# Shaping a minibinder for a Streptomyces immunity protein

The surface covered by this binder is mostly helical, with aromatic rings in the middle, acidic side chains on either side and an arginine near one edge. It belongs to an Immunity protein 30 domain-containing protein from Streptomyces.

The target sequence, which may be a single domain of that protein: MTSPGSRIGRHQIPGLLLIMVPESREGIEAVAGMSAEQAVSGDLEWFDLYDFLRDVVFRDLVRPELLMPEAERDTELLGRCAEFAENLLLNSTQPVASAVFYQLVEPLYASEELLVAAIPLMQPEMLRVTLEDMAVDRLSAPARDRLAGYLH

The starting minibinder, 66 residues long: KRTLHEQRKIFEAFRPWVKRVSKKLGFSEKEETELTDFLSILVARGKSREEILEELIELIEEIERR

Predicted starting complex, target first:
């Protein structure tokens, strides 16, 4: 993937997603209008980072799984999505990090259900930023109880 | 300190305008990305909506002069 000490270039993001989360193939093809192989290897004229993270990652893959009953949730898939997001946060530019926060984290605040489902799956940097940003005292008591191990 | 919700709200208020301006002026994908990236930096730095507009317009004019 990306070696230590190097940054992930904007043009590498779709290819990275396809490798880490092969389930993204269909979404990539839909937004690019071409095969995934062509989409990730070309000049990326189709690529809007914010729409990509919102549509291909959050709406297509993450949100549907988070809304599944816990016993039916594909936590392995969600774990790889979390790794992808963390990799971007640690190894890319500030605008890319902002895109991750705006399109993959902020939408979780729409409901306690999403937030409670997502927080246990977050890797350390995303978790840190989310907890610093979150108004924990505004969570319901059941939600705080379920998240207690993470809210420190 | 500006929350992620507040940041996203401001960012998304400007992003459609950036897209429309870029299309109207014939900016390339790279040029539009430059504007959107700059917008995200200004939002993260806590700039006011008025300051963001002024700085985006300055960058747009710079791109046009290229």

Every structure and binding outcome here was computed, with no measured affinities behind them.

In the starting model, the binder's first helix set L4 against target F101, V105 and D133, and F11 against target Y50 and Y102. Its R8, R15 and K19 paired with target acids, while D37 on the second helix paired with target R10. Each step edited the baseline, meaning the best design so far, and was judged against it.

## Step 1: Q7F, R8A and R15I

Given Q7F, R8A and R15I, the model expected greatly diminished binding. Binder Q7 and R8 had hydrogen-bonded to target Y102, R8 had formed a salt bridge with target E106, and R15 had paired with target D48 and D51. Nonpolar side chains cannot supply those interactions, a likely reason for the loss, though no reliable complex emerged to inspect. The edits were dropped.

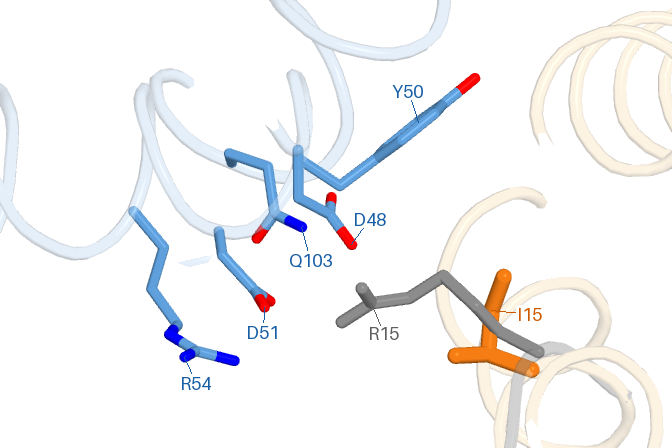
R15I near target D48, Y50, D51 and R54, with the old side chain in gray, the new one in orange and target residues in blue. The close-ups each come from a single predicted structure, whose polar contacts are dashed; the text counts only contacts that most of the models share.

## Step 2: K19W, E29D and D37A

The binder with K19W, E29D and D37A was predicted to bind far less avidly than the baseline, which stayed in place. Binder E29 had only grazed the target, but K19 had paired with target D48 and D51, and D37 with target R10. Removing charges from both helices may explain why the variant could not be placed with confidence.

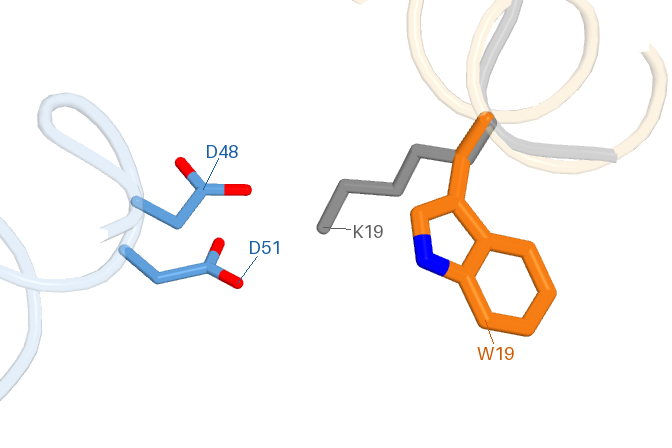
K19W beside target D48 and D51.

## Step 3: T33F and S40A

For T33F and S40A, the computed verdict was strongly unfavorable, and neither was kept. Binder T33 had rested on target R10, while S40 had lightly brushed target Y50, P95, S98 and Y102. Both edits removed a hydroxyl, but the variant's placement was uncertain, and the old contacts did not explain so large a drop.

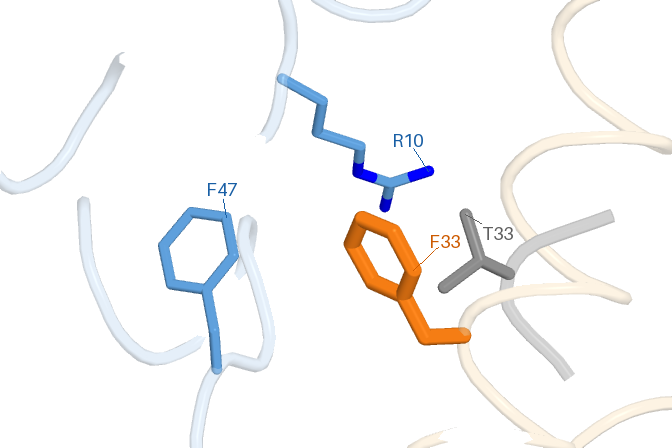
T33F with target R10 and F47.

## Step 4: Q7E, E12R and K19I

The Q7E, E12R and K19I variant was expected to bind much more weakly than the baseline and was set aside. Binder Q7 and E12 had hydrogen-bonded to target Y102 and Q103, respectively, and K19 had paired with target D48 and D51. Changing the charge at all three sites probably upset this polar network, although the new contacts could not be trusted.

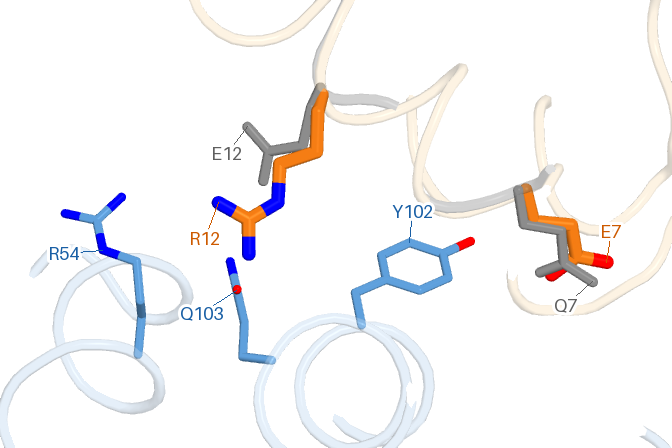
Q7E and E12R near target R54, Y102 and Q103.

## Step 5: R15K and E29K

With R15K and E29K, predicted binding improved, and both entered the baseline. Binder K15 kept the salt bridges to target D48 and D51 and the contact with Y50, without arginine's close approach to the like-charged target R54. Binder K29 settled against target E45, while binder T36 lost touch with target Y50. Less charge repulsion at either edited site was a plausible cause, but neither edit was tested alone.

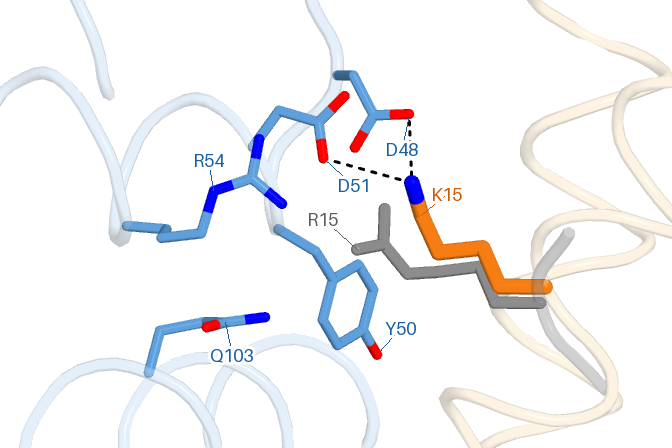
R15K among target D48, Y50, D51 and R54.

## Step 6: T3H and D37Y

The binder carrying T3H and D37Y was modelled as far less avid than the baseline and was discarded. Binder T3 had hardly reached target D133, whereas D37 had paired with target R10 and leaned on P95. Tyrosine is bulkier and uncharged, so it may have suited that spot poorly, but there was no dependable structure to check.

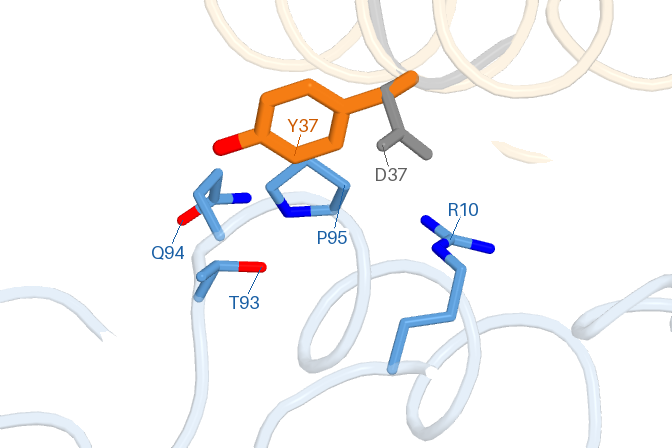
D37Y near target R10, Q94 and P95.

## Step 7: F11L, K29R and I41L

On F11L, K29R and I41L, the prediction was sharply unfavorable, and the baseline held. Binder F11 had lain against target Y50 and Y102, K29 against target E45, and I41 against target P95. Each edit preserved charge or hydrophobicity, yet no convincing bound arrangement remained. Losing a flat ring next to the tyrosines was one possible cause.

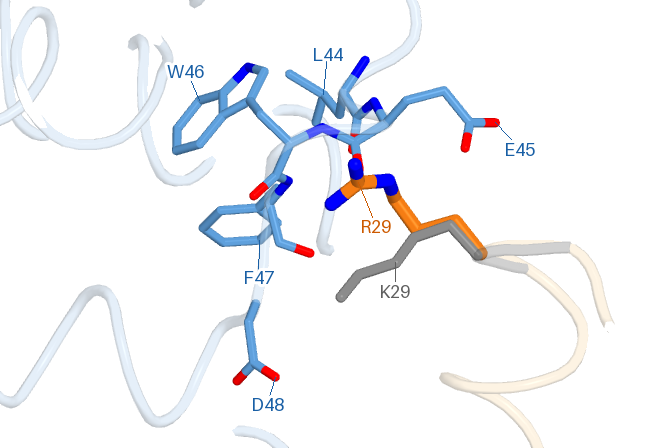
K29R beside target L44, E45, F47 and D48.

## Step 8: L25K and T33F

Much weaker binding was expected of the L25K and T33F variant, so it went no further. Binder T33 had touched target R10, while L25 had made no lasting contact with the target. A lysine at position 25 might have disturbed the binder's own packing, but with the complex unresolved, the cause remained open.

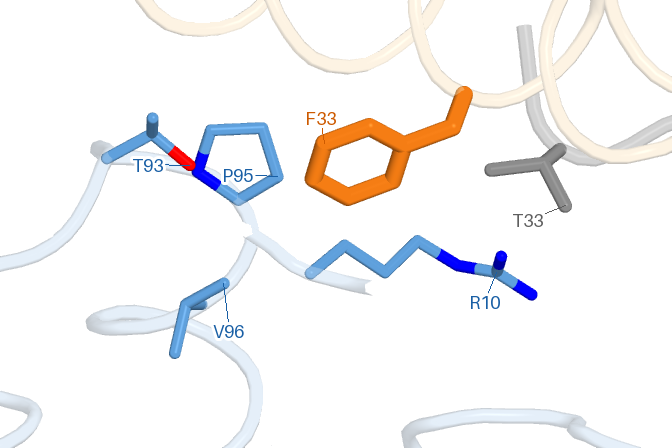
T33F with target R10, T93, P95 and V96.

## Step 9: L4R, T33A and E54A

Given L4R, T33A and E54A, the model expected essentially unaltered binding, and the baseline stood. Binder R4 kept its contact with target F101 and its backbone hydrogen bond to D133, and gained a salt bridge to target E132, though close to the positive R128. Binder A33 still touched target R10, and A54 stayed off the interface. Elsewhere, binder K29 and S40 gained hydrogen bonds while Q7, E12 and K15 lost polar contacts, so the changes may have cancelled out.

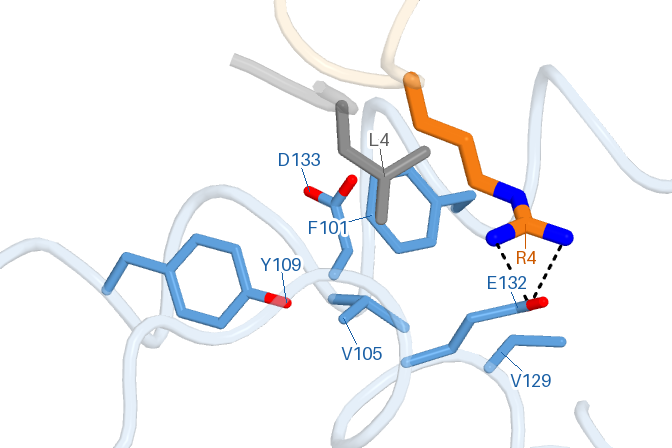
L4R among target F101, V129, E132 and D133.

## Step 10: R8K, K29D and S40A

The binder with R8K, K29D and S40A was predicted to bind far less avidly and was not retained. Binder R8 had engaged target Y102 and E106, and S40 had made only glancing contact. K29D put an acid where lysine had met target E45, which suggested repulsion, though the model offered no firm geometry to support that.

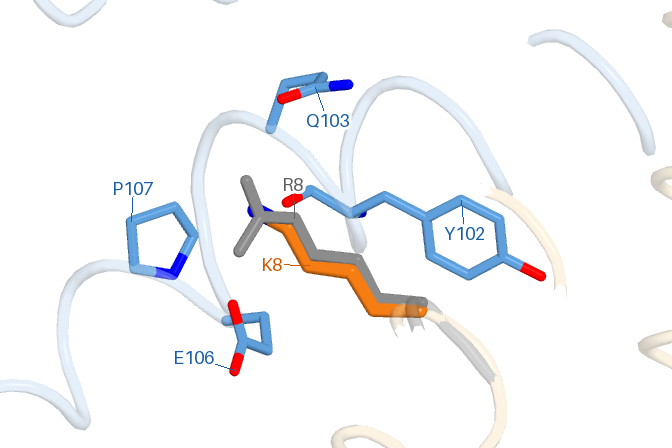
R8K near target Y102, Q103 and E106.

## Step 11: R8K and R45E

For R8K and R45E, the computed verdict was favorable, and both were carried forward. Binder K8 preserved arginine's salt bridge to target E106 and its hydrogen bond to the backbone of Y102. Binder position 45 had no consistent target contact before or after. Binder S40 now touched target P95 and hydrogen-bonded to S98, while binder E12 lost its bond to target Q103. These shifts did not reveal which edit helped.

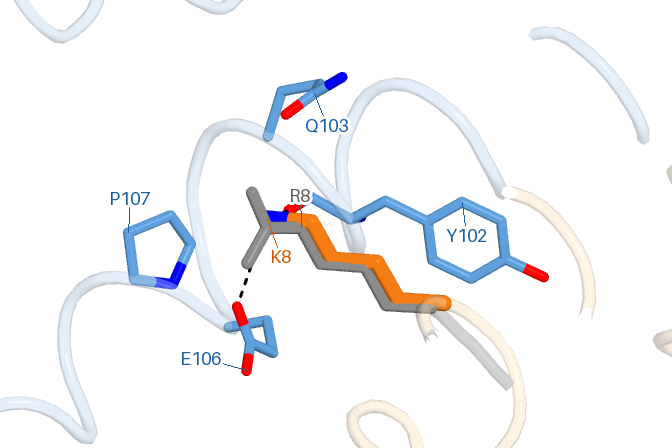
R8K with target Y102, E106 and P107.

## Step 12: T3H, L4F and S40H

The T3H, L4F and S40H variant was expected to bind about as tightly as the baseline, which was kept. Binder H3 hydrogen-bonded to the backbone of target D133, and F4 added contact with target V129. Binder H40 traded serine's hydrogen bond for broader packing across target Y50, P95, S98 and Y102. The contacts did not explain why the extra packing brought no predicted gain.

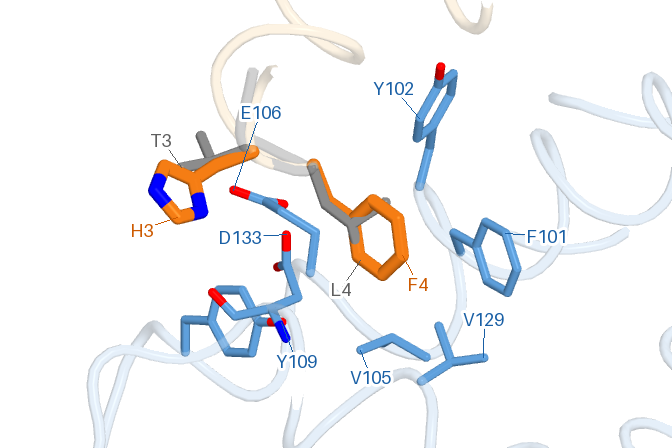
L4F and T3H near target F101, V105, V129 and D133.

## Step 13: L4I, T33F and S40A

With L4I, T33F and S40A, the model expected improved binding, and all three joined the baseline. Binder I4 exchanged contact with target V105 for E106. Binder F33 reached beyond target R10 to F47 and D48, while A40 stayed on target P95 without serine's hydrogen bond. Binder T36 regained contact with target Y50 and D37 hydrogen-bonded to it, though binder K29 lost a bond to the backbone of target F47.

A larger side chain at 33 and a smaller one at 40 may have seated the second helix better. Yet that same pair fared badly in step 3, so any benefit apparently depended on L4I or the edits adopted since.

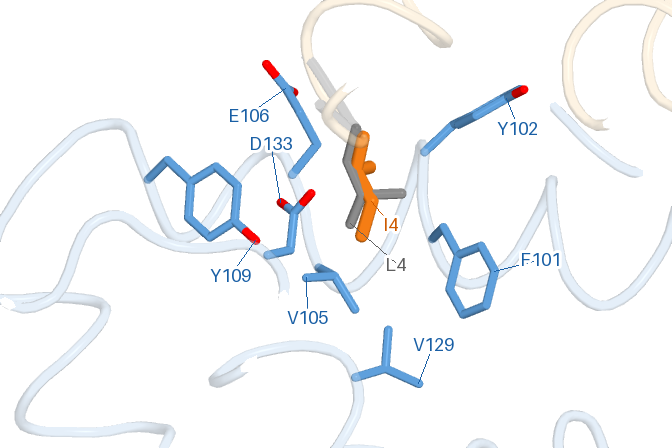
L4I among target F101, V105, E106 and D133.

## Step 14: T3K, F11L and F33R

The binder bearing T3K, F11L and F33R was computed to be far less avid than the baseline and was dropped. Binder T3 had been peripheral, but F11 had met target Y50 and Y102, and F33 had covered target R10, F47 and D48. No trustworthy complex formed. Losing both rings could have been responsible, as could placing a positive charge beside target R10.

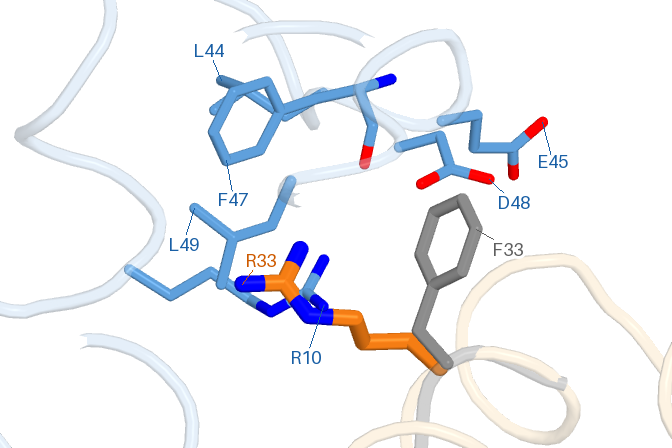
F33R near target R10, F47 and D48.

## Step 15: K29A, F33L and T36S

On K29A, F33L and T36S, the predicted verdict was heavily unfavorable, leaving the baseline unchanged. Each edit shrank a binder side chain that had touched the target: K29 at target E45, F33 at target R10, F47 and D48, and T36 at target Y50. Thinner packing along the second helix was a reasonable explanation, though the variant's position was too uncertain to confirm it.

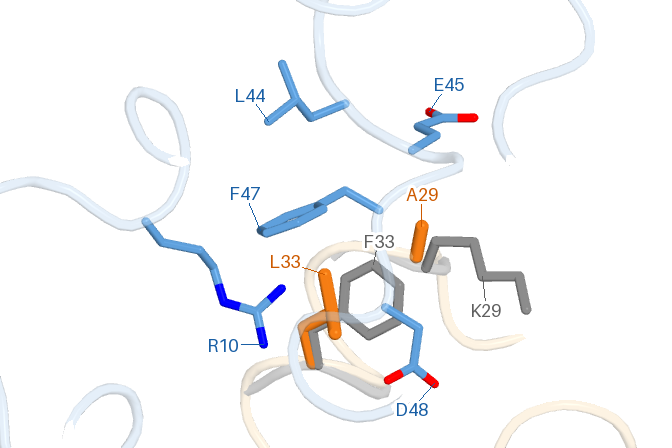
F33L and K29A beside target R10, E45, F47 and D48.

## Step 16: I4L, A40S and S48T

The I4L, A40S and S48T variant was expected to bind more weakly than the baseline and was not adopted. Binder L4 returned to target V105, and the binder's loop position 48 remained off the interface. Binder S40 hydrogen-bonded to target Y50, while binder D37 lost its own bond to that tyrosine. In this setting, serine may have displaced a more useful partner.

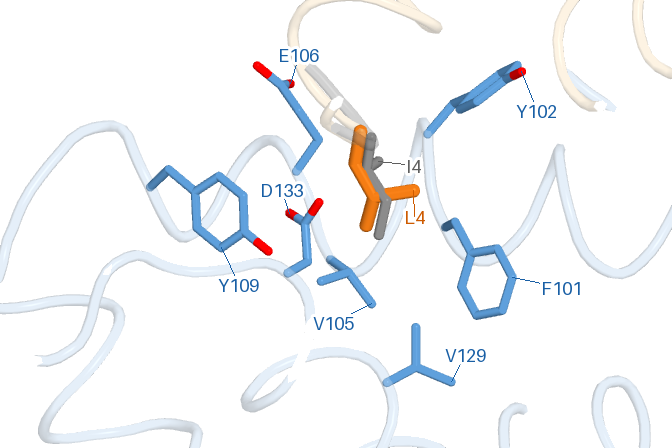
I4L with target F101, V105, E106 and D133.

## The final design and what the target asks for

The best design came from step 13 and was predicted to bind far better than the start. It carried L4I, R8K, R15K, E29K, T33F, S40A and R45E.

Its sequence: KRTIHEQKKIFEAFKPWVKRVSKKLGFSKKEEFELTDFLAILVAEGKSREEILEELIELIEEIERR

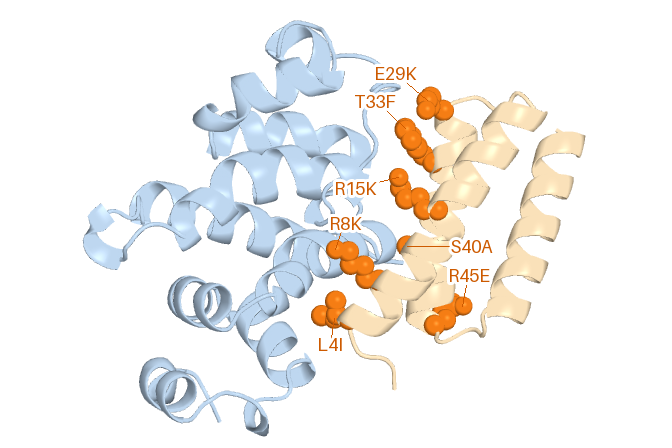
The whole final complex, with the target in pale blue, the binder in pale orange and side chains that differ from the start as orange spheres.

On the binder's first helix, the predictions favored an aromatic F11 against target Y50 and Y102, supported by hydrogen bonds from Q7 to target Y102 and H5 to target E106. They also favored lysines facing the target's acids: K8 at E106, K15 at D48 and D51, and the second helix's K29 at E45. Binder position 4, against target F101, appeared tolerant, with isoleucine in the best combination.

Along the rest of the second helix, the favored set was an aromatic F33 over target R10 and F47, T36 on target Y50, an acidic D37 linking target R10 and Y50, and a small A40 and hydrophobic I41 on target P95. The predictions disfavored combinations that removed the ring at 11, the acid at 37 or the first helix's salt bridges, or that made 29 acidic again or trimmed the second helix's packing. Because every edit came with others, these preferences are best read as a set of side chains that worked together in the model.